The binder covered a largely helical surface of a DUF2780 domain-containing protein from Alcanivoracaceae, a patch rich in leucines and bordered by a few charged side chains. All structures and binding outcomes here were computed, and none was measured.

Target sequence: MDLINQLVSTLGVSGQQAEGGTGLLMKLVKDNLSGTDFGRVLGAEPKLEGMMSQAPESGGDSLLGMAGGLLSSLGSDKLAGLTQIAGGMQKLGLDKDTLVQFIPVILQYFQKQGQGDIAGLIQKALPF

Starting minibinder, 63 residues: SIKERRVREIAREYPDDPDVNVIVRPIEADRRRMRRFGFSPRIDRLISILLTVLELWAQLLAL

The two are predicted to dock like this:
Amino acid sequence: MDLINQLVSTLGVSGQQAEGGTGLLMKLVKDNLSGTDFGRVLGAEPKLEGMMSQAPESGGDSLLGMAGGLLSSLGSDKLAGLTQIAGGMQKLGLDKDTLVQFIPVILQYFQKQGQGDIAGLIQKALPF
Amino acid sequence: SIKERRVREIAREYPDDPDVNVIVRPIEADRRRMRRFGFSPRIDRLISILLTVLELWAQLLAL
Repeated sequence: MDLINQLVSTLGVSGQQAEGGTGLLMKLVKDNLSGTDFGRVLGAEPKLEGMMSQAPESGGDSLLGMAGGLLSSLGSDKLAGLTQIAGGMQKLGLDKDTLVQFIPVILQYFQKQGQGDIAGLIQKALPF
Repeated sequence: SIKERRVREIAREYPDDPDVNVIVRPIEADRRRMRRFGFSPRIDRLISILLTVLELWAQLLAL
């Protein structure tokens, strides 16, 4: 069973919401891993790159950029990264409770594939 | 307000989290600005984005 179908089945989201939400989260993972480590993640699941390209762009919203810049200047790059998640989440119609539940589904997916090392990299990249 | 209550709840739940402390400050400061200078739709949207980020962070901390 692929990741998108597992997200749709588990969380009751649409296929577009599953792809877009995963893509948003993987952009955050990319920003928090080395290029080598993120390359290992993509090597394990190449479809993630396509999901990232389908994630909503927030580049046209200057308030999201201002919020991210404020949080970075106050000392929290973690929260600055979340401004992009907040913007994309709204465009996808996902609430925060549902998007957060993507994380355990994604981690379990890689664990079930025998790829606990990839799940560990993703978990390390998310500041939880 | 509902926003003020939620901010205080999260700040109380995670009093030592440096990222919570960073974001709560500008949200709370906006109340004084609003009293002195009145409502600004652009600043209100910025504060709403910050509140969404704070709530998302709190959900992630609870995992």

The binder's second helix lay against target Leu70, Leu71, Leu74 and Leu79. Its third helix ran from target Leu63 past Leu82 to Lys96, Asp97 and Val100. Each round modified the baseline, meaning the best design so far, and replacements were carried forward only if they improved on it.

Round 1 made Val22→Ile in the binder's second helix, where valine touched target Leu74. Predicted binding was on par with the baseline, which stayed unchanged. Isoleucine kept that contact and reached target Gly75 and Ser76, but the extra contact with this loop apparently added little.

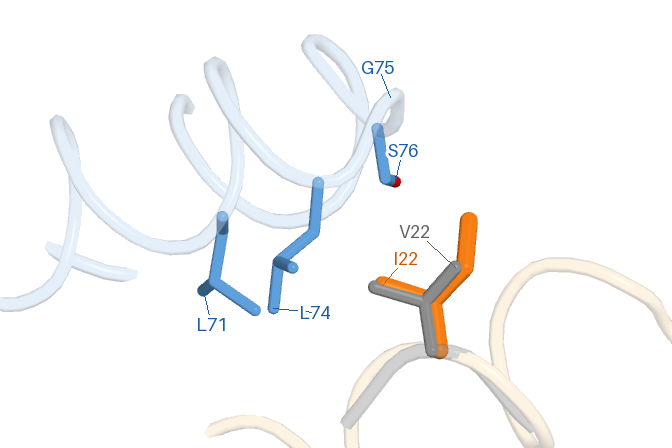
Val22→Ile, with the old side chain in gray, the new one in orange, and target Leu71, Leu74, Gly75 and Ser76 in blue. Throughout, dashed lines are the polar contacts of just the one model drawn; the text counts only contacts that most of the models share.

Round 2 tried Leu50→His/Leu60→Thr in the third helix. Leu50 had rested on target Ala67 and Leu71, and Leu60 on target Leu82, Val100 and Phe128. Basically, the pair moved predicted binding neither way. Histidine kept both neighbours and hydrogen-bonded to the Ala67 backbone, while threonine touched target Pro127 and Phe128. Binder Gln59 lost its hydrogen bond to target Asp97, so gains and losses may have cancelled.

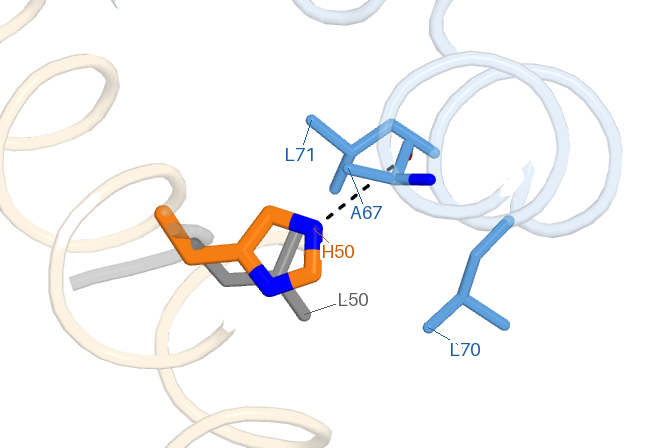
Leu50→His beside target Ala67, Leu70 and Leu71.

Round 3 introduced Ile23→Trp/Arg42→Ser. Ile23 had leaned on target Leu71 and Leu79, while Arg42, in the third helix, only grazed target Leu63. All told, the variant was predicted to bind far more weakly. It could not be placed reliably on the target. Tryptophan may have been too bulky between the leucines, though its effect could not be separated from the serine's.

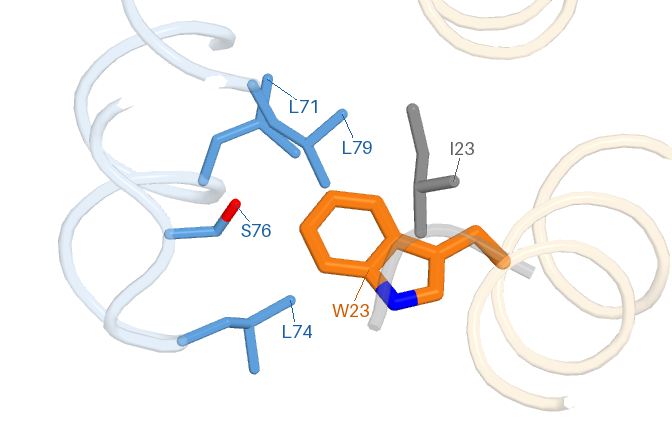
Ile23→Trp among target Leu71, Leu74, Ser76 and Leu79.

Round 4 made Val22→Trp/Arg42→Leu, changing the valine beside target Leu74 and the arginine that skimmed target Leu63. Placed in the baseline, the pair shifted computed binding very unfavorably, and no dependable bound arrangement emerged. Since isoleucine had been tolerated at binder position 22, the much larger indole was a plausible cause, but so was losing the arginine.

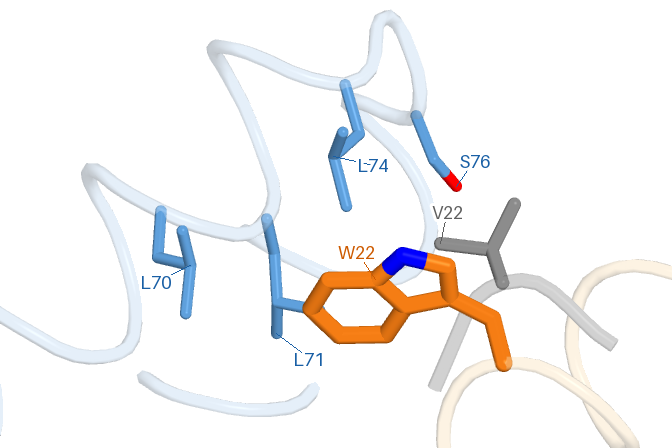
Val22→Trp near target Leu70, Leu71, Leu74 and Ser76.

Round 5 tested Trp57→Tyr in the third helix, where tryptophan met target Leu79, Leu82, Pro127 and Phe128. Once it was made, the binder was expected to grip more tightly, and this variant became the baseline. Tyrosine kept both leucines and touched target Lys78 in place of the target's terminal residues. The smaller ring may have fitted this helix better, with a hydroxyl suited to its polar edge.

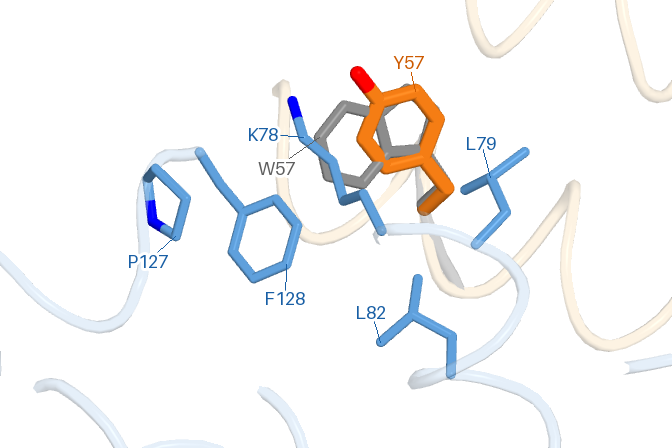
Trp57→Tyr with target Lys78, Leu79, Leu82, Pro127 and Phe128.

Round 6 tried Arg42→His/Arg45→Pro. Arg42 had brushed target Ser62, Leu63 and Met66, and Arg45 had lain against that same leucine. Predicted binding was worse than the baseline's. Histidine made no lasting contact, while proline still touched the leucine. Proline lacks the backbone hydrogen that a helix uses for bonding and might have destabilized the third helix, although neither replacement was tested alone.

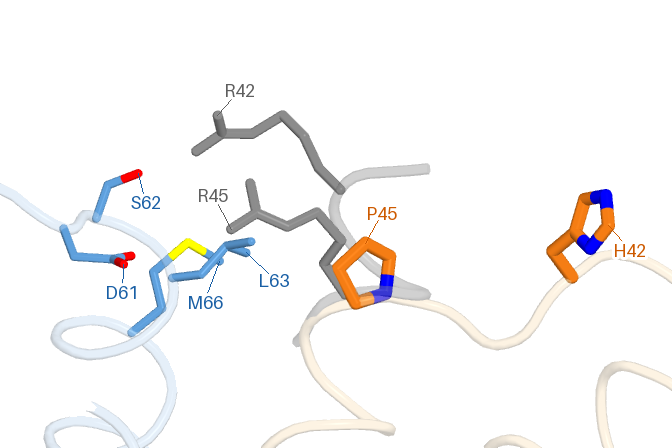
Arg42→His/Arg45→Pro opposite target Asp61, Ser62, Leu63 and Met66.

Round 7 introduced Arg45→Leu/Leu60→Trp. Arg45 had touched target Leu63, and Leu60 had sat among target Leu82, Val100 and Phe128. Basically, the pair pushed predicted binding sharply downward, leaving no trustworthy complex. Binder position 60 had accepted the smaller threonine in round 2, which suggested crowding by tryptophan, but removing the charge at position 45 could also have mattered.

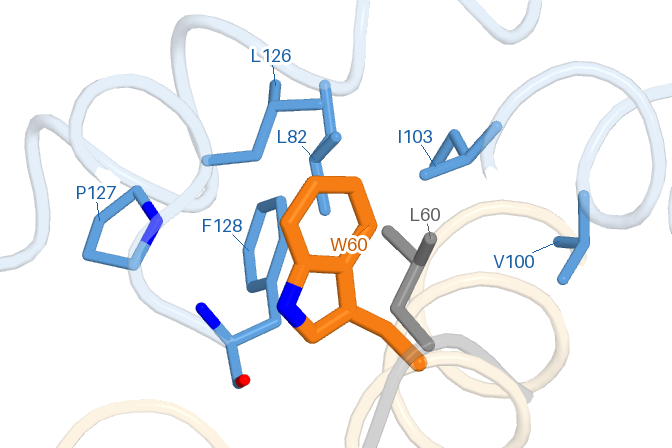
Leu60→Trp laid onto the earlier design's pose, with target Leu82, Val100, Ile103 and Phe128.

Round 8 made Asp30→Phe/Gln59→Lys. Asp30, in the second helix, had no persistent partner, whereas Gln59 touched target Lys96 and Val100 and hydrogen-bonded to Asp97. All told, the variant was modelled to bind more strongly, and both replacements joined the baseline. Phenylalanine reached target Leu70, lysine formed a salt bridge with target Asp97, and binder Glu55 gained one with target Lys96. Added hydrophobic cover, better charge pairing or both could have been responsible.

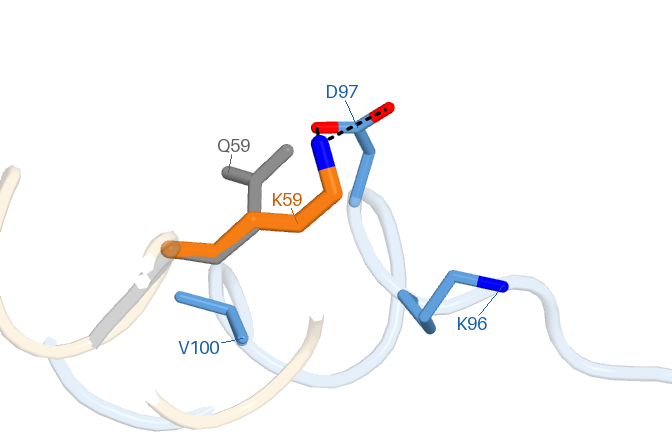
Gln59→Lys beside target Lys96, Asp97 and Val100.

Round 9 tested Val53→Lys, midway along the third helix, where valine nestled among target Leu79, Leu82 and Thr83. In the baseline, this replacement shifted predicted binding far in the unfavorable direction. No reliable placement was found. Burying a long, charged side chain in this mostly nonpolar hollow was probably too costly.

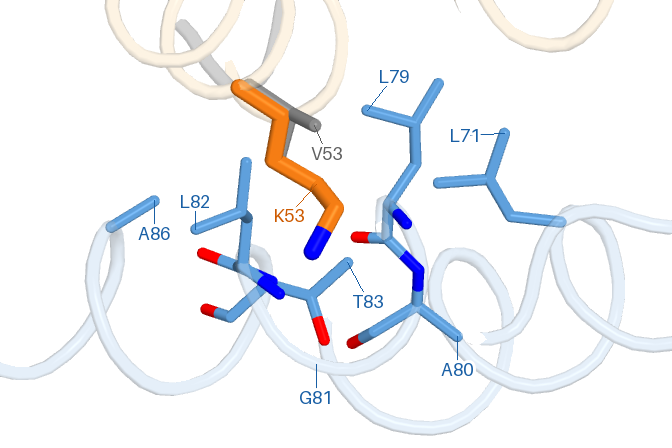
Val53→Lys superimposed on the earlier design's pose, among target Leu79, Leu82, Thr83 and Ala86.

Round 10 tried Lys59→Leu, replacing the lysine that paired with target Asp97 and touched target Lys96 and Val100. With it made, the binder was expected to hold on far more loosely, and its position on the target became uncertain. Both glutamine and lysine had offered the aspartate a polar partner, which leucine could not, and this likely contributed.

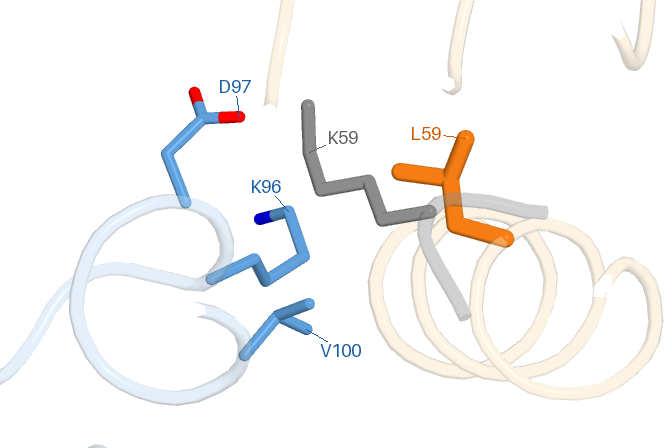
Lys59→Leu laid onto the earlier design's pose, near target Lys96, Asp97 and Val100.

Round 11 introduced Pro26→Leu/Ile49→Tyr. Pro26, in the second helix, had contacted target Leu70 and Leu74, and Ile49, in the third, target Leu63 and Leu64. Computed binding was worse than that of the baseline. The new leucine added target Leu71, and tyrosine added a hydrogen bond to target Asp61. Nearby, binder Leu46 lost target Leu63 and Met66 while regaining Ala67, hinting at disturbed packing.

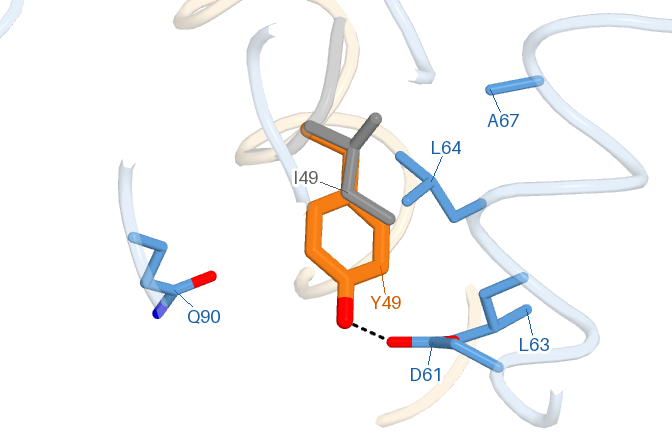
Ile49→Tyr with target Asp61, Leu63, Leu64 and Ala67.

Round 12 made Pro26→Leu alone, at the proline facing target Leu70 and Leu74. Basically, it pushed predicted binding upward, and it was carried forward. Leucine lay against target Leu71 and Leu74, and probably offered both better hydrophobic packing and a more regular helix. By comparison, the tyrosine at binder position 49 appeared to have been the liability in round 11, despite its hydrogen bond.

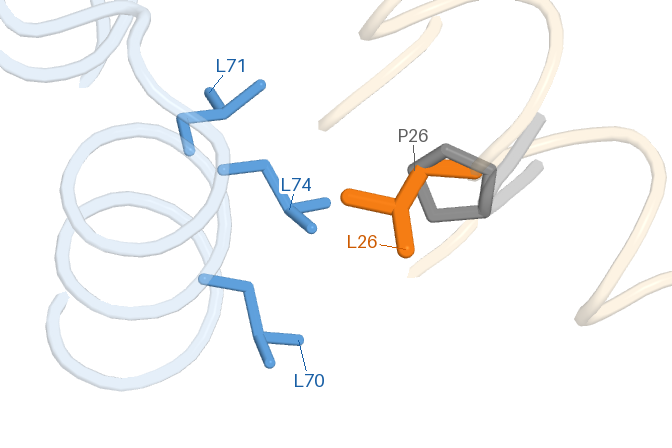
Pro26→Leu against target Leu70, Leu71 and Leu74.

Round 13 tested Val53→Ser at the valine surrounded by target Leu79, Leu82 and Thr83. All told, this variant bound far more weakly in the prediction. Serine hydrogen-bonded to the threonine but lost both leucines. Together with the lysine result, this suggested that the site needed nonpolar bulk, for which a hydrogen bond was a poor substitute.

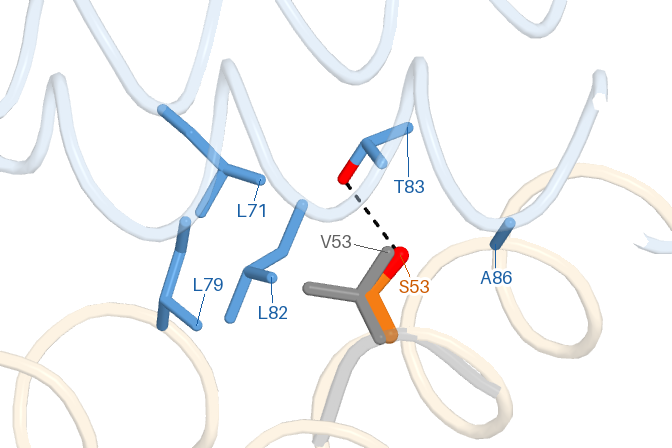
Val53→Ser among target Leu79, Leu82, Thr83 and Ala86.

Round 14 tried Glu55→His/Leu63→Ala. Glu55 had formed a salt bridge with target Lys96, and the binder's own terminal Leu63 had covered target Val100 and Ile103. Introduced into the baseline, the pair caused a large unfavorable shift in modelled binding. Histidine touched the lysine without the salt bridge, and alanine merely grazed target Phe128. Either the lost charge pair or the lost hydrophobic contact could have explained the drop.

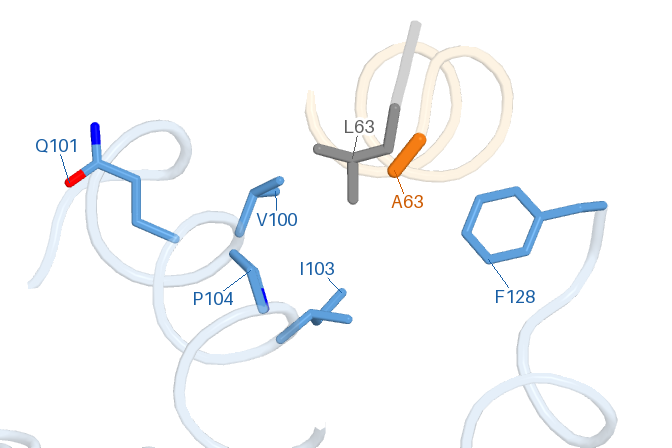
Binder Leu63→Ala near target Val100, Ile103, Pro104 and Phe128.

Round 15 made Leu46→Tyr in the third helix, where leucine rested on target Ala67. Once it was in place, the predicted grip was far looser than the baseline's. Tyrosine kept that alanine and added target Leu63 and Met66, so the contacts did not explain the loss. A rigid ring with a polar tip may simply have fitted poorly.

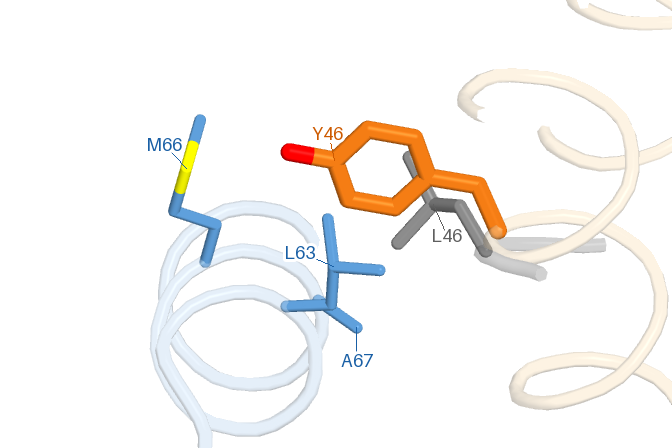
Leu46→Tyr beside target Leu63, Met66 and Ala67.

Round 16 tested Thr52→Ser, at a third-helix residue in only faint contact with target Ala86, Met89 and Lys96. Predicted binding was about level with the baseline, which was retained. Serine just brushed the lysine, suggesting that the missing methyl group had contributed little.

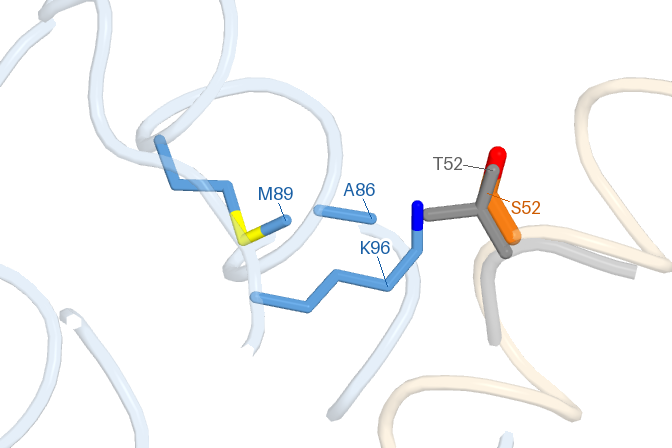
Thr52→Ser near target Ala86, Met89 and Lys96.

The best design overall was the round 12 variant, carrying Pro26→Leu/Asp30→Phe/Trp57→Tyr/Gln59→Lys, and it was predicted to bind far better than the start.

Final sequence: SIKERRVREIAREYPDDPDVNVIVRLIEAFRRRMRRFGFSPRIDRLISILLTVLELYAKLLAL

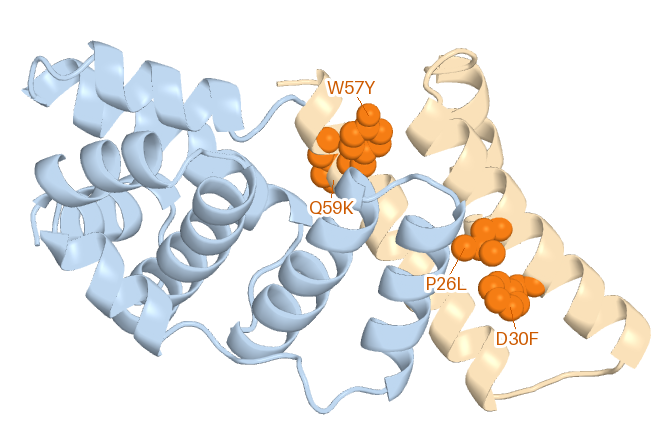
The whole final complex, with the target in pale blue, the binder in pale orange, and side chains that differ from the start as orange spheres.

The predictions favored a continuous hydrophobic face with closely fitted side chains. At its centre, binder position 53 needed a compact nonpolar residue such as valine against target Leu79 and Leu82, and tyrosine outperformed tryptophan at position 57. Binder Val22, Ile23, Leu26 and Phe30 covered the target leucines from 70 to 79, with leucine preferred to proline at 26. Aliphatic residues suited binder positions 46 and 49 better than tyrosine, while binder Leu60 and Leu63 extended the face over target Val100.

At the rim, the predictions favored polar partners for the target's charges, most clearly at binder position 59, where lysine faced target Asp97. In the best design, binder Glu55, Asp19 and Arg45 also paired with target Lys96, Lys78 and Asp61, respectively. The clearest things to avoid in the binder were polar or charged residues at 53, leucine at 59 and tyrosine at 46. Tryptophan at 22, 23 or 60 and proline at 45 were suspect too, though seen only in paired replacements. Extra contacts or hydrogen bonds alone did not ensure better predicted binding.